# Reading a minibinder interface on a methyl-accepting chemotaxis protein

The target comes from a methyl-accepting chemotaxis protein of Crocosphaera watsonii: MQKLGQGDLDQRVPVVGDDEIAELGSNINTMAQQIQYLLIEQEASAKRQQEEQAKYARQQEEIAHQEKRTF

The starting design is a 75-residue minibinder: PSERERIERKYEIKKGEVSSLTREAKRLEAEFAAEVAAGPITDELITRAEQLIAAANILESAGAALDSLERELNS

This is the structural model for those sequences.
């Protein structure tokens, strides 16, 4: 499923000058980058967990097949 | 009202808008930072991040408009 807002997380706030508005925009851009980075890590972690579950399921299926062949 | 009085009114309105938008963006930023620290990235957190980016973009635009009005008053 495509996550809403990941395209919007590619958006950045223009940073012009060095006033309070520019500082806030800079902080928000940093946070947007941090969220994108954390999403990548979260997805990678979920994928690794999914692969381990699939590995476990295959091992359980193989054990069941071996038990069937043993009368 | 004179042209200068009209521009002065626009300036005061925009200045108020910038002040209000700045306060709201700071509030959203603080809430966002707390939620990022607290846990996994959720759809709700992504929505809040989008709100924050949108608020900051609106604020930047309002600030630019305020600067333009200030330049008109000083010309």
């Amino acid at each position: 499923m495509q996550k809403l807002g990941q395209g919007d997380l590619d958006q950045r706030v223009p940073v012009v000058g060095d006033d309070e508005i520019a500082e806030l925009g800079s902080n928000i851009n940093t946070m947007a980058q941090q969220i994108q980075y954390l999403l990548i890590e979260q997805e990678a972690s979920a994928k690794r967990q999914q692969e381990e579950q699939a590995k476990y399921a295959r091992q359980q299926e193989e054990i069941a097949h071996q038990e069937k062949r043993t009368f | 009202p004179s042209e200068r009085e009209r521009i002065e009114r626009k300036y005061e309105i925009k200045k108020g808008e910038v002040s209000s938008l700045t306060r709201e963006a700071k509030r959203l930023e603080a809430e966002f930072a707390a939620e990022v620290a607290a846990g996994p990235i959720t759809d709700e957190l992504i929505t809040r991040a989008e709100q924050l980016i949108a608020a900051a973009n609106i604020l930047e635009s309002a600030g630019a408009a305020l600067d333009s009005l200030e330049r008109e008053l000083n010309s």

The site has a helical part and a loop. Along the target's helix, I21, L24, I28, M31, I35, L38 and L39 form a hydrophobic stripe between acidic E20 and polar Q42. The target's loop mixes nonpolar L9, V13 and P14 with polar D8 and Q11.

The binder meets this surface with two helices. Its first follows the stripe, its second touches both stripe and loop, and I41, in the connection between them, sits by target L38, L39 and Q42.

Every structure and outcome here is computed, and none is measured in an experiment. Each trial makes replacements in the current lead, the best binder design so far.

## Trial 1: A33S

Q: Would A33S hurt how this binder sticks to the target?

A: No, it is predicted to have no real effect. A33, on the binder's first helix, has no lasting contact, and serine only grazes target M31. A small polar group seems tolerable at this margin. The starting design remains the current lead.

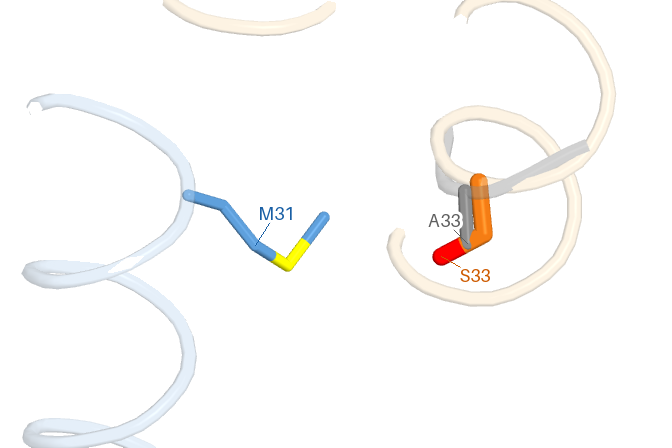
A33S beside target M31, with the old side chain in gray, the new one in orange and the target in blue. Here and below, any dashes link polar atoms that lie close in one sampled model; the text counts only contacts that most of the models share.

## Trial 2: K26N and G63V

Q: If you try K26N with G63V, what outcome for binding would you anticipate?

A: A large predicted decline. Binder K26 forms a salt bridge with target E20 and rests against L24, while binder G63 just brushes target I21. The variant cannot be placed reliably, so its contacts are unknown. Asparagine lacks the charge for that bridge, and valine may crowd the space glycine leaves, but either could be responsible. Neither is kept.

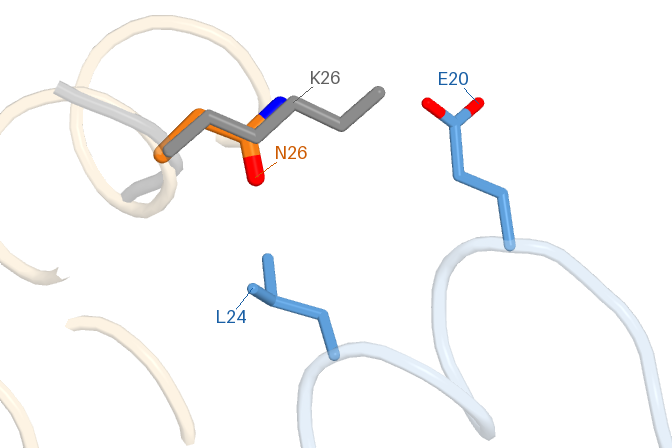
K26N, overlaid on the earlier design's pose, with target E20 and L24.

## Trial 3: L52Y and E60D

Q: For binding, is the variant with L52Y and E60D an upgrade or a downgrade?

A: A severe downgrade, as modelled. On the binder's second helix, L52 nestles against target I28 and M31, and E60 lies against target P14. No dependable arrangement emerges for the variant. Tyrosine may be too bulky for the stripe, or aspartate too short to reach the loop. Both are dropped.

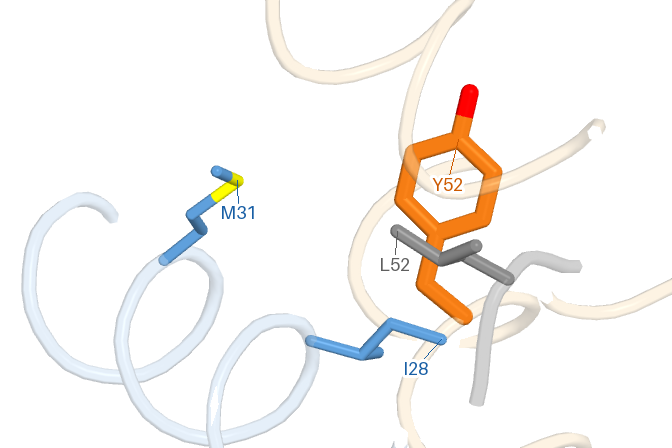
L52Y with target I28 and M31.

## Trial 4: D67S

Q: What's the binding verdict on D67S?

A: Indifferent, with no real change expected. Neither aspartate nor serine keeps a contact with the target from this spot late in the binder's second helix, which probably explains why the charge matters little. The current lead stands.

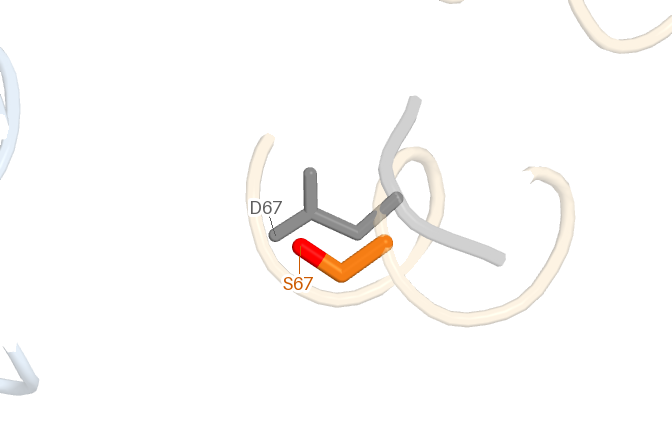
D67S, with no target residue near enough to draw.

## Trial 5: I41V and L59F

Q: Will I41V with L59F let the binder engage the target more strongly?

A: No, far less strongly, according to the prediction. Binder I41 leans on target L38 and L39 and makes a backbone hydrogen bond to Q42. At the stripe's other end, binder L59 meets target I21. The variant has no trustworthy placement, so this trial cannot separate the cost of trimming one side chain from that of enlarging the other. The pair is discarded.

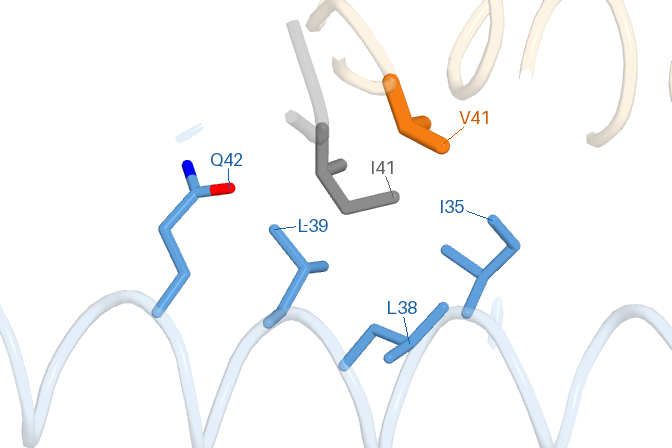
I41V, overlaid on the earlier design's pose, with target I35, L38, L39 and Q42.

## Trial 6: N57T

Q: Would N57T hurt the binder's hold on the target?

A: No, it is predicted to help. Binder N57 lies against target V13, whereas threonine meets neighbouring P14. Along the same helix, binder A49 gains target L9 and binder I53 gains target R12, while binder E50 leaves target D8. Threonine's methyl group may suit the proline ring, and parting the acidic pair may ease repulsion. N57T enters the current lead.

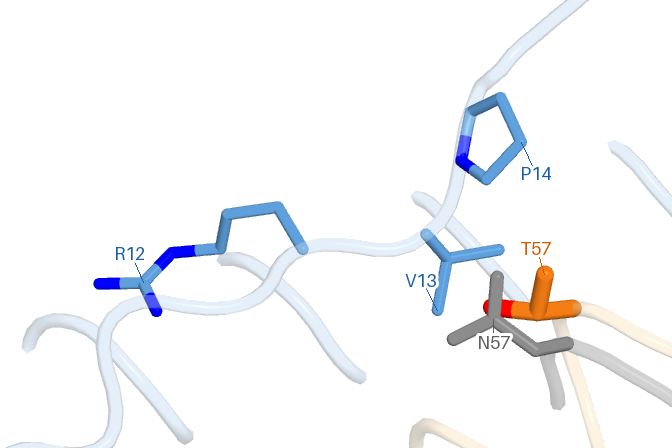
N57T with target R12, V13 and P14.

## Trial 7: E29K and E60Q

Q: What would you anticipate for binding from E29K with E60Q?

A: A predicted improvement. Binder position 29 touches target L24 and M31 before and after its charge reverses. Binder position 60 trades packing against target P14 and V16 for V13 and I21, and glutamine hydrogen bonds to the target backbone at V16 and I21. Binder K26 loses its packing against target E20.

Removing negative charge may suit a site bearing acidic residues, and an amide can donate hydrogen bonds that glutamate cannot. The trial isolates neither replacement, and both are carried forward.

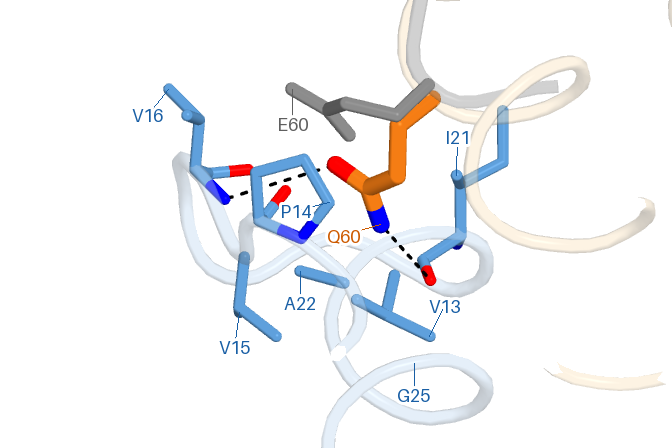
E60Q with target V13, P14, V15, V16, I21, A22 and G25.

## Trial 8: A49V

Q: Is A49V an upgrade or a downgrade for binding?

A: A computed downgrade. Binder A49 sits against target L9, and valine keeps that contact while reaching target A32. The added contact does not explain the loss. Perhaps the branched side chain crowds a snug spot, or suits the helix less well than alanine. The current lead keeps A49.

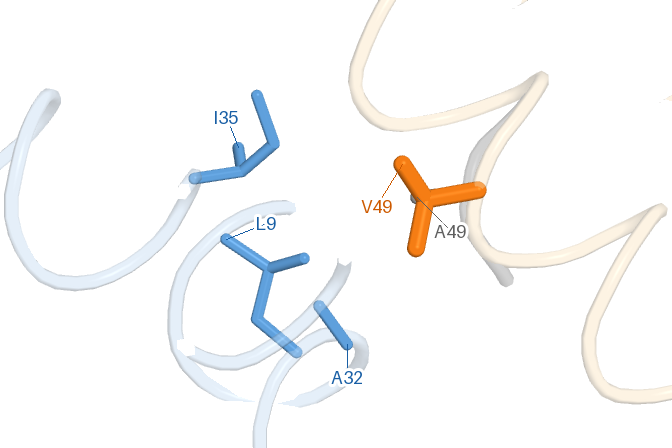
A49V with target L9, A32 and I35.

## Trial 9: I41Y and T57F

Q: What's the binding verdict on I41Y with T57F?

A: Unfavorable, with much weaker binding predicted. In the current lead, I41 touches target I35 and L39 and has its backbone bond to Q42. Tyrosine instead lies against target L38 and Q42 and hydrogen bonds to the L39 backbone. Binder T57 touches target P14, whereas phenylalanine spreads from target Q11 through P14.

Other contacts shift, with binder I46 losing target G7 and binder A49 losing target L9. One or both rings may be forcing a poorer overall fit. Neither is kept.

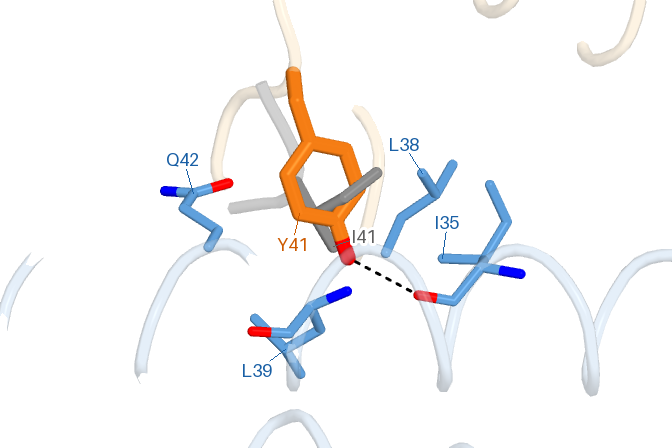
I41Y with target I35, L38, L39 and Q42.

## Trial 10: P40N

Q: Will P40N let the binder engage the target more strongly?

A: No, less strongly, as modelled. P40, in the binder's connecting loop, only skims target Q42, and asparagine makes no lasting contact. Binder I41 loses target I35 and binder A49 loses target L9, although binder Q60 gains a hydrogen bond to the backbone of target P14. Proline's rigidity may help shape the connection, and P40 stays.

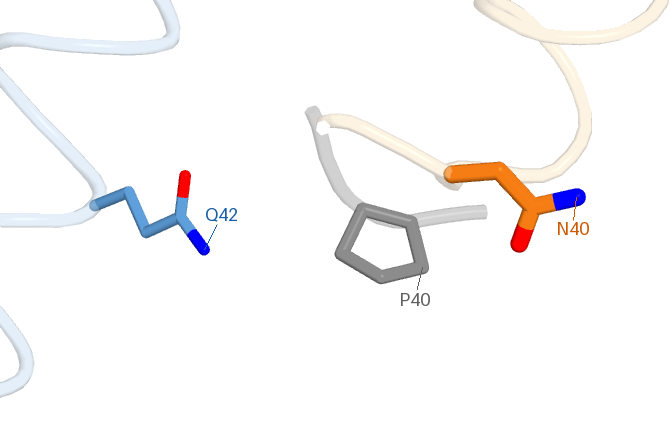
P40N with target Q42.

## Trial 11: F32V

Q: Would F32V hurt how the binder sticks?

A: No, it is expected to help. On the binder's first helix, F32 covers target M31 and I35, while valine retains only M31. Binder K29 moves from target M31 to I28, and binder I41 loses target I35. The contacts alone do not explain the gain, but removing the ring may let the helix settle more comfortably on the stripe. F32V joins the current lead.

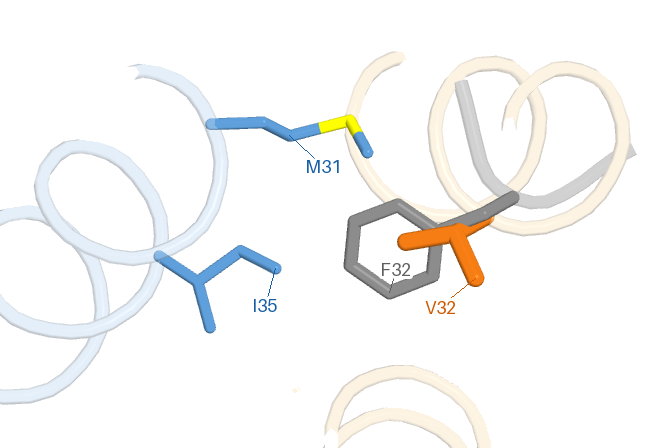
F32V with target M31 and I35.

## Trial 12: V32I

Q: If you try V32I, what outcome for binding would you anticipate?

A: Essentially no predicted change. Both side chains rest on target M31, although nearby binder K29 exchanges target L24 for N27 and M31. The position appears to accept either branched aliphatic residue. The current lead keeps valine.

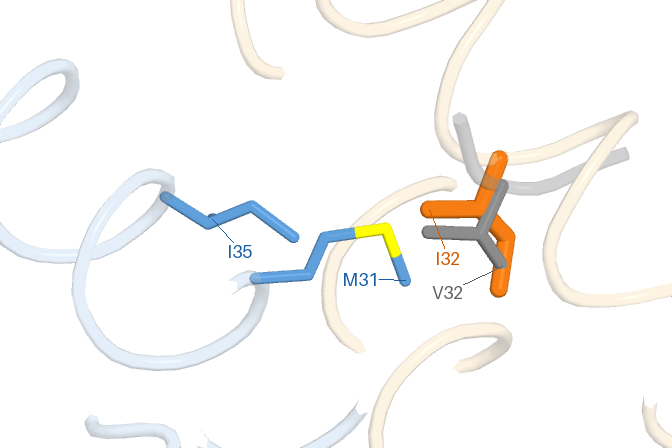
V32I with target M31 and I35.

## Trial 13: Q60E

Q: For binding, is Q60E an upgrade or a downgrade?

A: Neither, as the prediction is a sideways move. Binder Q60 touches target V13 and I21 and hydrogen bonds to the I21 backbone, whereas glutamate rests on target V16. That bond therefore seems dispensable. This hints that E29K matters more in trial 7, though it is not tested alone and the current lead now also carries V32. Q60 stays.

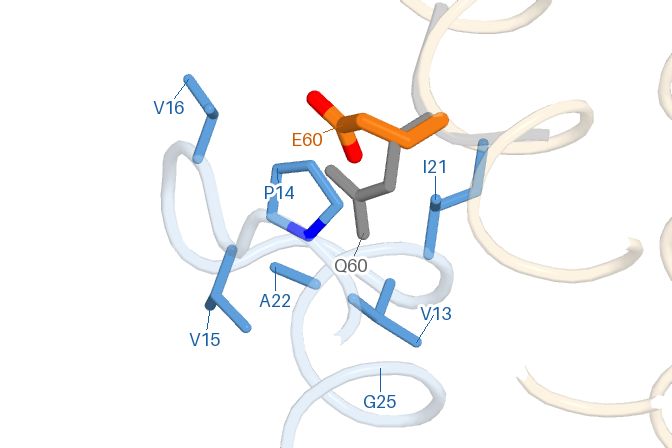
Q60E with target V13, P14, V15, V16, I21, A22 and G25.

## Trial 14: E50Q

Q: What's the binding verdict on E50Q?

A: Indifferent, with similar binding computed. Binder E50 lies against target L9 and hydrogen bonds to its backbone, while glutamine only brushes target D8 and L9. Losing a negative charge near target D8 might offset the lost bond, or the bond may contribute little. E50 is retained.

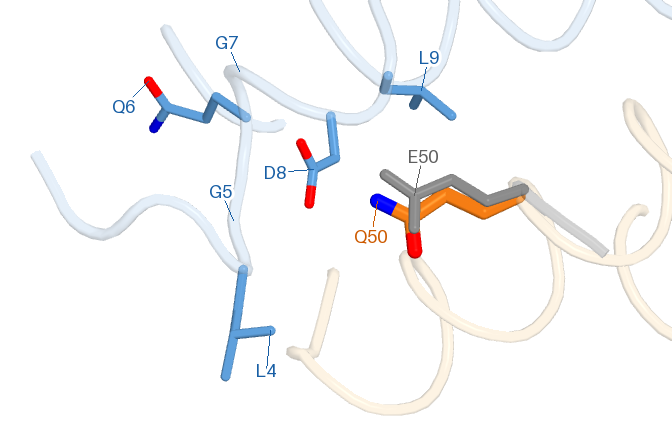
E50Q with target L4, G5, Q6, G7, D8 and L9.

## Trial 15: Q60L

Q: Will Q60L let the binder engage the target more strongly?

A: No, about as strongly, by prediction. Leucine keeps glutamine's contacts with target V13 and I21, adds V15 and gives up the hydrogen bond. This partly nonpolar patch seems to accept quite different chemistries. The current lead is unchanged.

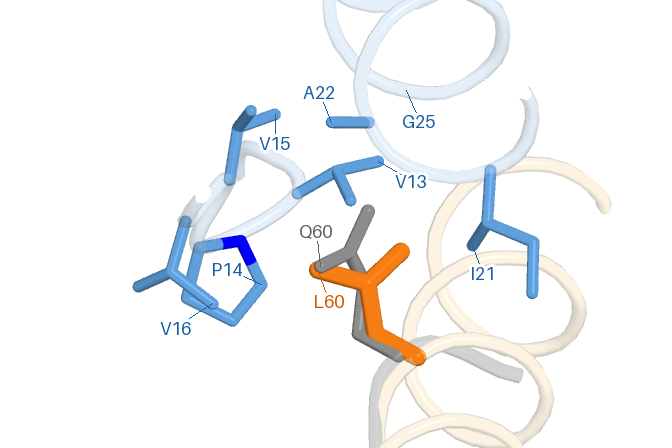
Q60L with target V13, P14, V15, V16, I21, A22 and G25.

## Trial 16: I41V

Q: Would I41V alone hurt the binder's grip?

A: No, no real effect is expected. Valine preserves isoleucine's contacts with target L38 and L39 and the backbone bond to Q42, and also touches target I35. Suspicion in trial 5 thus shifts toward L59F or the combination, though that trial starts from a different design. I41 stays.

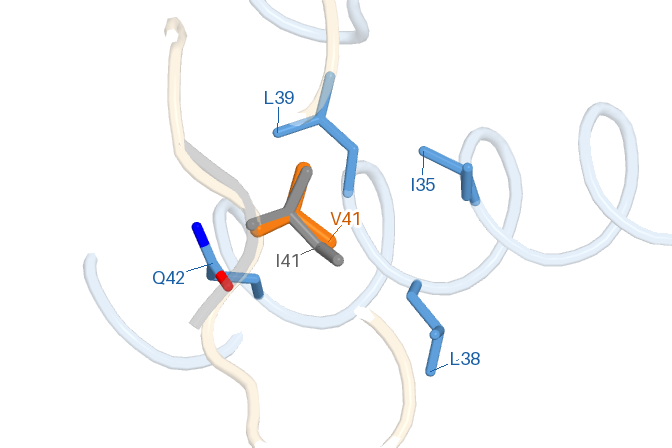
I41V with target I35, L38, L39 and Q42.

## Trial 17: K29Q and A56M

Q: What would you anticipate for binding from K29Q with A56M?

A: A steep predicted decline. Binder K29 lies along target L24 and I28, while glutamine meets L24 and M31. Binder A56 touches target V13, while methionine also extends to target I21, L24, G25 and I28. Nearby, binder A49 loses target L9, and binder I53 shifts from target Q11 and R12 to L9.

Methionine may wedge the second helix away from its seat on the target's loop, but the lost lysine charge could also matter. Neither replacement is kept.

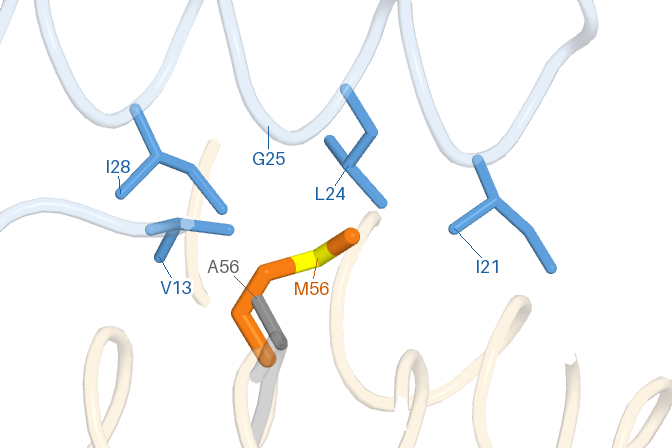
A56M with target V13, I21, L24, G25 and I28.

## The final design

The best design carries E29K, F32V, N57T and E60Q, and is predicted to bind far better than the start, with a confidently modelled interface: PSERERIERKYEIKKGEVSSLTREAKRLKAEVAAEVAAGPITDELITRAEQLIAAATILQSAGAALDSLERELNS

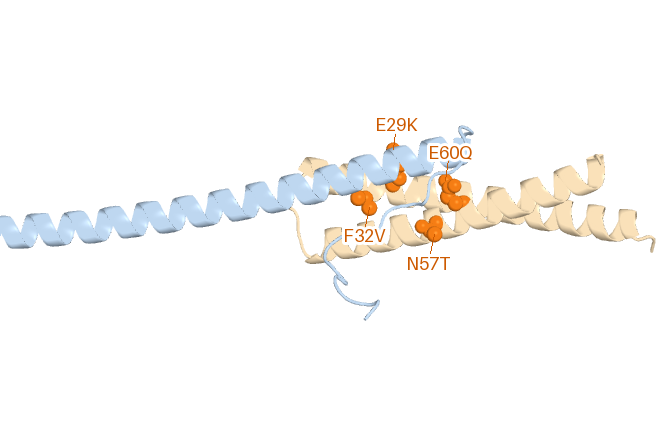
The whole final complex, with the target in pale blue, the binder in pale orange and side chains that differ from the start as orange spheres.

## What this target wants from a binder

Along the target's hydrophobic stripe, the predictions favor moderate aliphatic side chains. Binder position 32 does better with valine or isoleucine than with phenylalanine, and position 41 accepts isoleucine or valine, with P40 preferred to asparagine beside it. Binder V36, L52 and L59 cover target I35, I28 and I21, respectively. The favored design also has K26 bridging to target E20 and K29 along the stripe, though neither lysine is tested alone.

Against the target's loop, the predictions favor compact binder residues: A49 at target L9, T57 at target P14 and, less certainly, A56 at target V13. Binder I46 and I53 add packing. Binder position 50 accepts glutamate or glutamine, and position 60 accepts either of those or leucine.

The main thing to avoid appears to be extra bulk within the interface. Valine at binder position 49 is predicted to weaken binding, and variants that enlarge positions 41, 52, 56, 57, 59 or 63 fare far worse, although each carries a second replacement. Touching more of this target does not by itself improve predicted binding.